The target is acyl carrier protein from Burkholderia.

Target sequence: MEIEKSIAEFLKRNSGSDEIISADDVFRSGLVNSLFAMQIVMFVQREFEIVISDADLTIDNFKNFEAIVDLVRRKRGGRVVTA

Starting nanobody, numbered sequentially along the chain: QVQLQESGGGLVAAGGSLRLSCAASGNSFRIAIAGWYRQAPGKERELVASILGGGDTEYADSVKGRFTISRDNAKNTVYLAMASLKPEDTAVYYCAALLLPDSYSSGSLRGAYAYWGQGTQVTVSS

Predicted structure:
């Protein structure tokens, strides 16, 4: 819930588009490129205190809003639960 | 200080080939995401190719089948192999990369930085 709101606000602000939240594939639609992917990684690592590995850096994990939220939840939930 | 250094540009005849390199200086960081961009005089900067840490690549339609992006993690270097070059490929080529720390010890989550290189000129003569 808080995760979704924070990610949505970041994506809207940095893309200049409300459409980014509902897009199926932001790379194909032209809403995201590699520069934006870099910004997303820096944001989520800092905001949610998670570590993003090379294995996490796939198009499928960053292709849309839902995918990014799911990635953050997996990385944060795994850390919190397994402590 | 960490910097990205492009090399491999120059003058080449149409139909020729070049290989650009983008190397990260420093030994505490590695390239996690990289992209090659280009800007011709009077035109917008455009994405040419990108590579993600997981291995996925993306190419502009105008270069598909002619250009190949690759990464050498041991050398902390990203390459753009350019073949079948055309005069319209003439531009300054820029590397952009996200650098992540080699080691994520406690407290290193804030070490991620995004950088641009200074650019390298590619000129394709007709």
């Amino acid at each position: 819930m808080e995760i979704e709101k924070s990610i949505a606000e970041f994506l809207k602000r940095n893309s200049g588009s409300d459409e980014i939240i509902s897009a199926d594939d932001v790379f194909r639609s032209g809403l995201v490129n590699s520069l934006f992917a870099m910004q997303i990684v820096m944001f989520v690592q800092r905001e949610f205190e998670i570590v993003i590995s090379d294995a996490d850096l796939t198009i499928d994990n960053f292709k849309n809003f839902e995918a990014i939220v799911d990635l953050v939840r997996r990385k944060r939930g795994g850390r919190v639960v397994t402590a | 200080q960490v910097q990205l250094q492009e090399s491999g540009g120059g003058l080449v005849a149409a139909g020729g080939s070049l290989r650009l390199s983008c190397a990260a200086s420093g030994n505490s960081f590695r390239i996690a995401i990289a992209g090659w961009y280009r800007q011709a005089p009077g035109k917008e900067r455009e994405l040419v190719a990108s590579i993600l840490g997981g291995g996925d690549t993306e190419y502009a339609d105008s270069v598909k089948g002619r250009f190949t992006i690759s990464r050498d993690n041991a050398k902390n270097t990203v390459y753009l192999a350019m073949a079948s070059l055309k005069p319209e490929d003439t531009a300054v080529y820029y590397c952009a990369a996200l650098l992540l720390p080699d080691s994520y010890s406690s407290g290193s989550l804030r070490g991620a930085y995004a950088y641009w290189g200074q650019g390298t000129q590619v000129t394709v003569s007709s």

All structures and binding effects described here come from computation, not measurement.

## Design 1: A32I, S50N and E58S

Grafting A32I, S50N and E58S onto the starting nanobody, the first reference, greatly loosens its predicted grip. The original residues only graze the target: A32 in CDR1 lies near target D54 and L57, while S50 and E58 in CDR2 lie near target S34 and F27, respectively. The variant has no reliable bound structure, so no single replacement can be blamed.

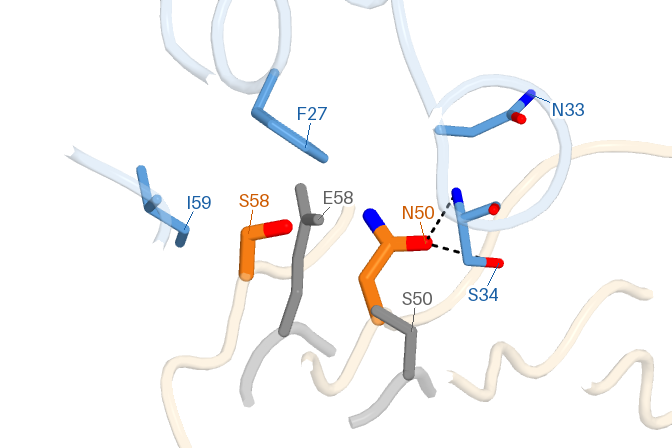
S50N and E58S beside target F27, N33, S34 and I59, with old side chains gray, new ones orange and target residues blue. In every panel, a dashed line is a polar contact in that particular model; the text counts only contacts that most of the models share.

## Design 2: A114Q

From what the model says, A114Q in CDR3 likely diminishes binding. Alanine rests against target M42, and glutamine extends to L35 and M38 as well. However, binder G54 loses its backbone hydrogen bond to target D54, although binder G107 gains one. A polar amide may be poorly accommodated among these nonpolar side chains.

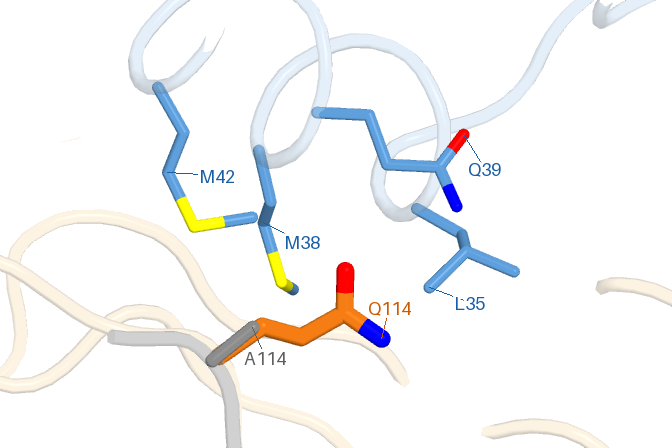
A114Q with target L35, M38, Q39 and M42.

## Design 3: A112F

With A112F in place, the binder is predicted to underperform the reference. This CDR3 alanine brushes target M42, Q45 and R46, and phenylalanine only skims the first two. The ring adds bulk without finding a surface to cover, though the contacts do not explain the decline.

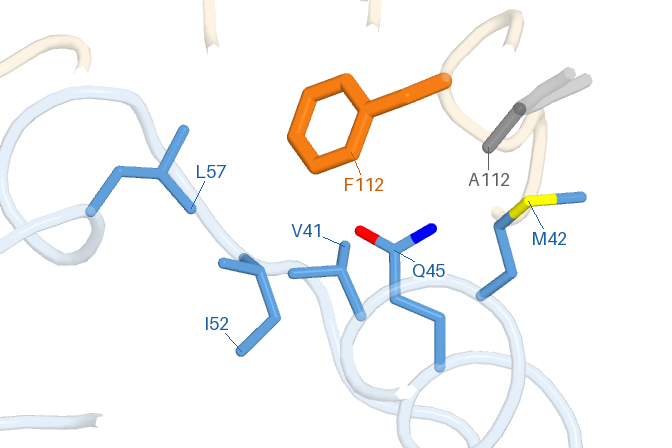
A112F with target V41, M42, Q45, I52 and L57.

## Design 4: L98S

Introducing L98S into CDR3 sharply weakens the computed grip. Leucine nestles against M38, V41 and M42, a hydrophobic patch on a target helix. With serine, no dependable binding geometry emerges, probably because a short, polar side chain cannot fill that space.

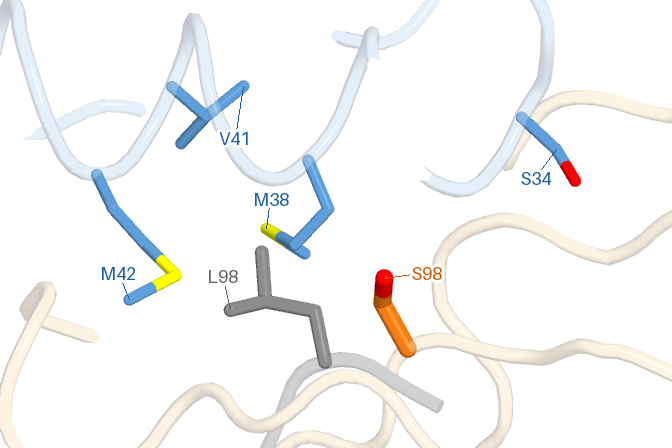
L98S with target S34, M38, V41 and M42.

## Design 5: L100R

According to the model, L100R in CDR3 likely enhances binding. Leucine scarcely reaches target Q45 and I52, whereas arginine forms a salt bridge with target D54, taking over from binder R30. Binder Y37, L47 and S50 also gain contacts around target N33 and S34. A long, charged side chain appears to suit this polar spot, and the design becomes the reference.

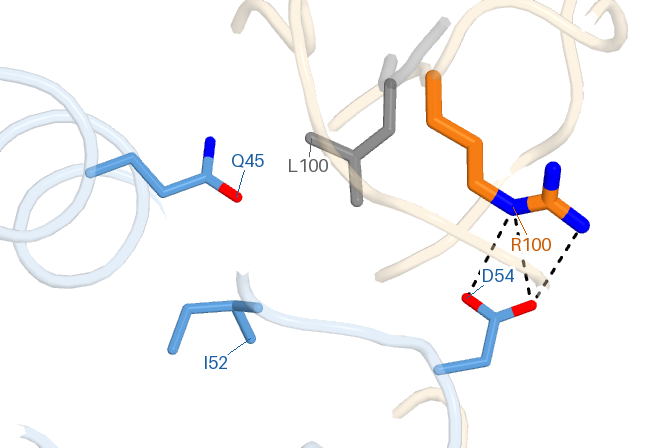
L100R with target Q45, I52 and D54.

## Design 6: L52I, G53S and L109F

Carrying L52I, G53S and L109F, the binder is expected to fall far below the reference. In CDR2, L52 lies against target L57, T58 and I59, and G53 sits near target D54 and L57. In CDR3, L109 contacts target V41, I52, S53 and L57, and its backbone hydrogen-bonds to Q45 and I52. The model cannot place the variant with confidence. Altered shapes may disrupt these close fits, but the individual effects are unresolved, and the reference stands.

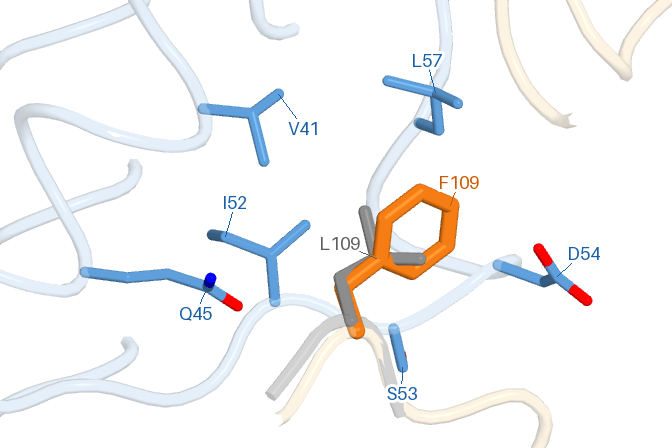
L109F with target V41, Q45, I52, S53, D54 and L57.

## Design 7: L52F

Grafting L52F onto the reference leaves its predicted grip about the same. Phenylalanine keeps target L57 and I59, gives up T58, and reaches F27 and A37, while binder E58 also settles against F27. This hydrophobic surface seems to accept either side chain, and the reference keeps leucine.

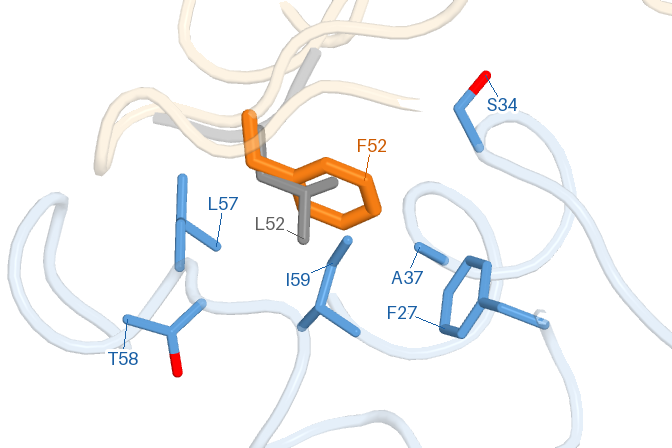
L52F with target F27, S34, A37, L57, T58 and I59.

## Design 8: A32L

The model suggests that A32L has little effect on binding. Leucine turns a glancing contact with target L57 into hydrophobic packing. Binder R30 regains the salt bridge to target D54, while R100 switches to hydrogen bonds with target Q45 and the I52 backbone. Binder G107 and L109 each lose a contact, perhaps offsetting the gains. The reference is unchanged.

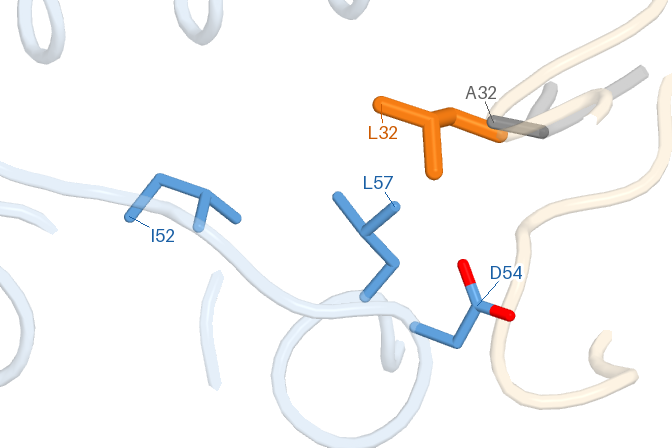
A32L with target I52, D54 and L57.

## Design 9: E58Y

With E58Y in place, the binder trails the reference in predicted binding. Glutamate lies against target I59. Tyrosine instead leans on target F27 and R28 and hydrogen-bonds to the F27 backbone. These contacts look reasonable and offer no clear reason for the setback.

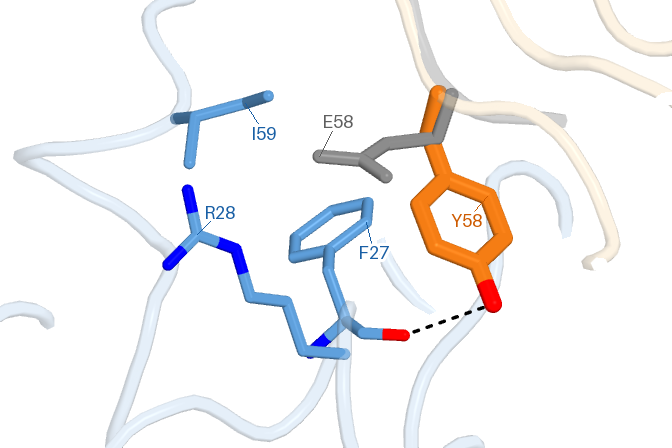
E58Y with target F27, R28 and I59.

## Design 10: L52F, G54A and A114Q

Adding L52F, G54A and A114Q leaves the computed grip essentially unchanged. F52 again reaches target F27 and A37, and binder A54 preserves glycine's backbone hydrogen bond to target L57. Q114 adds target L35 to alanine's contacts with M38 and M42, and its amide now finds a partner in target Q39. Binder S50 loses touch with target S34. The combination is not carried forward.

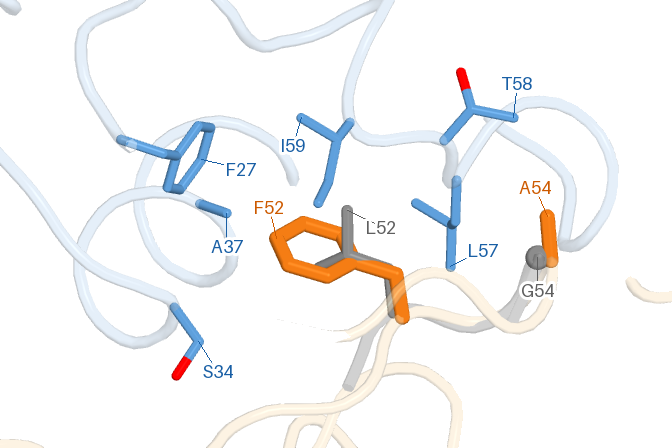
L52F and G54A with target F27, S34, A37, L57, T58 and I59.

## Design 11: A32L, L52F and A114Q

From what the model says, combining A32L, L52F and A114Q likely strengthens binding. L32 meets target L57, and F52 spreads across target F27, S34, A37, L57 and I59. Q114 rests on target M38 and hydrogen-bonds to Q39. As in design 8, binder R30 pairs with target D54, and R100 turns to target Q45 and I52.

None of these replacements helped when tried alone, so the benefit seems to depend on their combination. L32 and F52 share target L57 and may cover it better together. All three enter the reference.

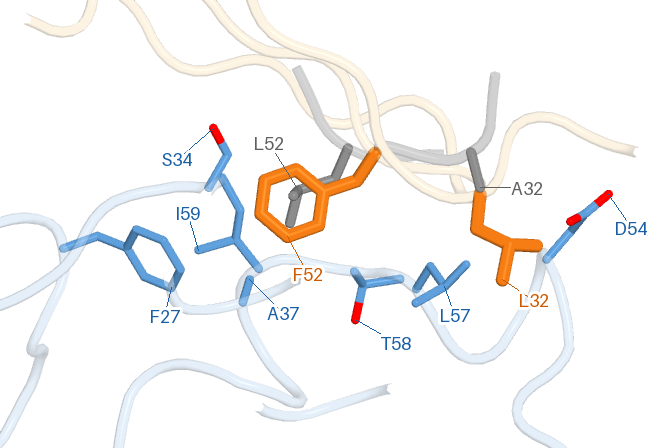
L52F and A32L with target F27, S34, A37, D54, L57, T58 and I59.

## Design 12: D102T

With D102T in CDR3, the binder is predicted to outperform the reference. Neither residue makes a lasting contact with the target. Elsewhere, binder R110 replaces L109 against target V51, and Q114 gains target M42. The effect may be indirect, through loop shape or the removal of a negative charge, but the contacts leave this open. T102 joins the reference.

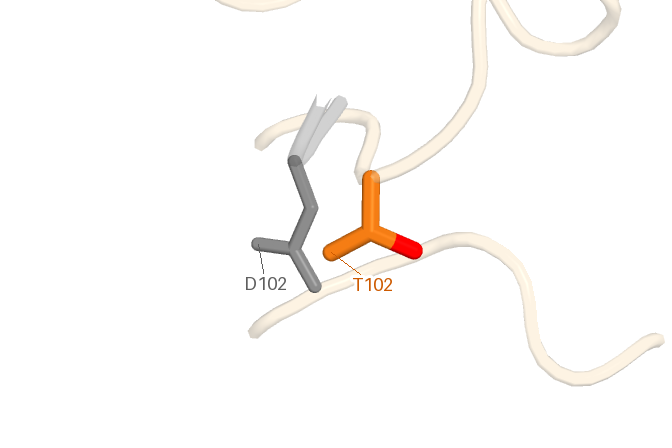
D102T, with no target residue close enough to be drawn.

## Design 13: Q114W

Grafting Q114W onto the reference loosens its modelled grip. In the reference, glutamine lies on target M38 and M42. Tryptophan also covers L35 and Q39, but binder S50 loses a hydrogen bond to target S34. The large ring may displace other parts of the interface.

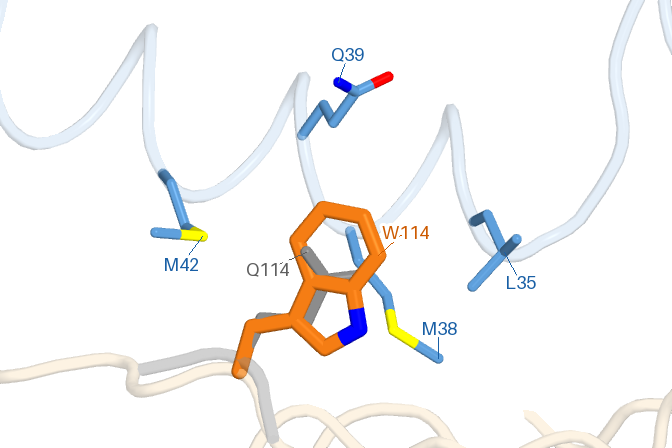
Q114W with target L35, M38, Q39 and M42.

## Design 14: F52I, R100L and G111Q

The model indicates that F52I, R100L and G111Q together likely diminish binding severely. Binder I52 touches only target T58 and I59, abandoning most of the ring's footprint. L100 cannot reproduce arginine's hydrogen bonds to target Q45 and I52. In CDR3, Q111 bonds to the backbone of target Q45 and I50, where glycine hardly made contact, but binder S50 and G54 each lose a hydrogen bond. The losses plausibly outweigh the gain, though their shares are unknown.

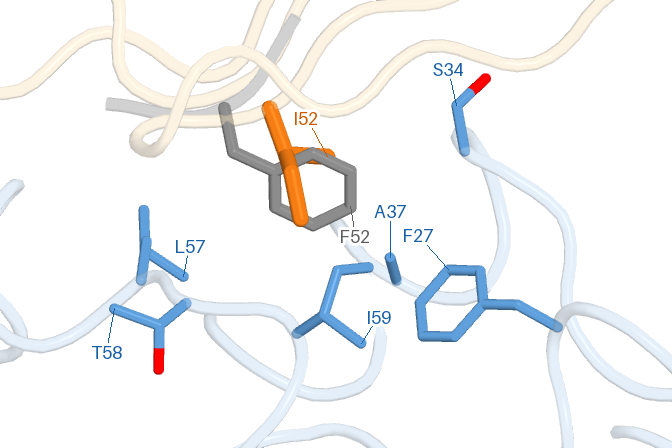
F52I with target F27, S34, A37, L57, T58 and I59.

## Design 15: G55F, D56E and A97P

With G55F, D56E and A97P in place, predicted binding drops far below that of the reference. In CDR2, G55 grazes target L57, while D56 lies against target T58 and I59 and hydrogen-bonds to the I59 backbone. In CDR3, A97 just reaches target M38. The variant yields no trustworthy complex. Replacing a flexible glycine, lengthening the aspartate or introducing proline could each disturb the fit.

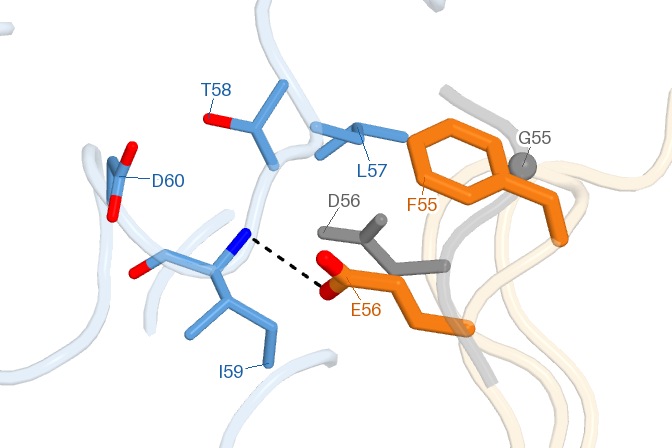
D56E and G55F with target L57, T58, I59 and D60.

## Design 16: E58L, R110V and Q114I

Introducing E58L, R110V and Q114I weakens the computed grip. L58 contacts target F27 and I59 but lacks the hydrogen bond that E58 now makes to the target S34 backbone. V110 touches target Q45, without R110's backbone bond to it or its reach to V51. I114 adds target L35, while binder Y37 loses its packing there. Trading polar interactions for hydrophobic contact appears unhelpful in this combination.

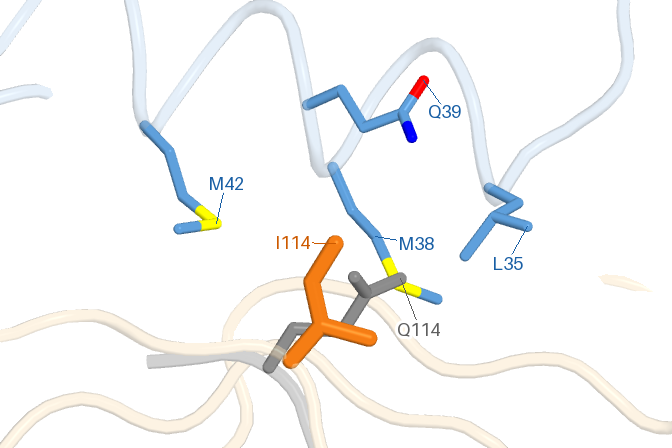
Q114I with target L35, M38, Q39 and M42.

## What the predictions favor

The best overall is design 12, which carries A32L, L52F, L100R, D102T and A114Q. It has a confidently modelled interface and far better predicted binding than the starting nanobody.

Final sequence: QVQLQESGGGLVAAGGSLRLSCAASGNSFRILIAGWYRQAPGKERELVASIFGGGDTEYADSVKGRFTISRDNAKNTVYLAMASLKPEDTAVYYCAALLRPTSYSSGSLRGAYQYWGQGTQVTVSS

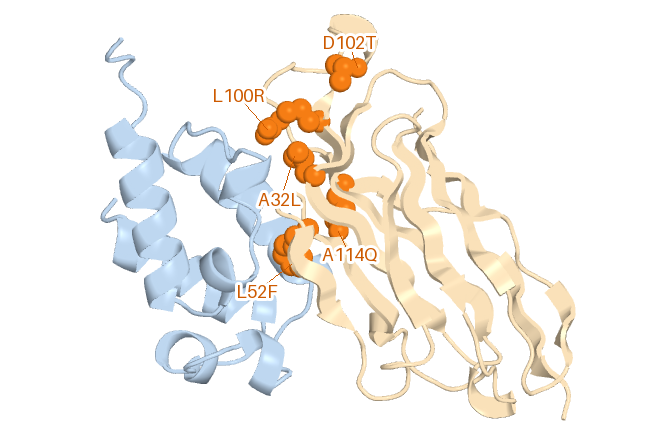
The final complex, with the target pale blue, the binder pale orange and side chains that differ from the start as orange spheres.

The predictions favor hydrophobic cover over two neighboring target surfaces. Binder L98 fits against target M38, V41 and M42, while binder L32, I33 and F52 gather around target L57, with the ring extending to F27 and I59. Framework Y37 and W116, never varied, cover target L35.

Polar side chains complete the interface. Binder R30 pairs with target D54, and R100 hydrogen-bonds to target Q45 and I52. Binder Y37, S50 and E58 bond to target S34, D56 to the target I59 backbone, and G54 to the backbone of target D54 and L57. Threonine is preferred to aspartate at binder position 102, and glutamine at 114 is favored only alongside L32 and F52.

The predictions argue against a small polar residue at binder position 98, and against the aromatic replacements tried at 58, 112 and 114. Both designs with isoleucine at 52 fare very poorly, although each carries other replacements. Broader contact at one position is no guarantee of better predicted binding, so each replacement is best judged with the rest of the interface.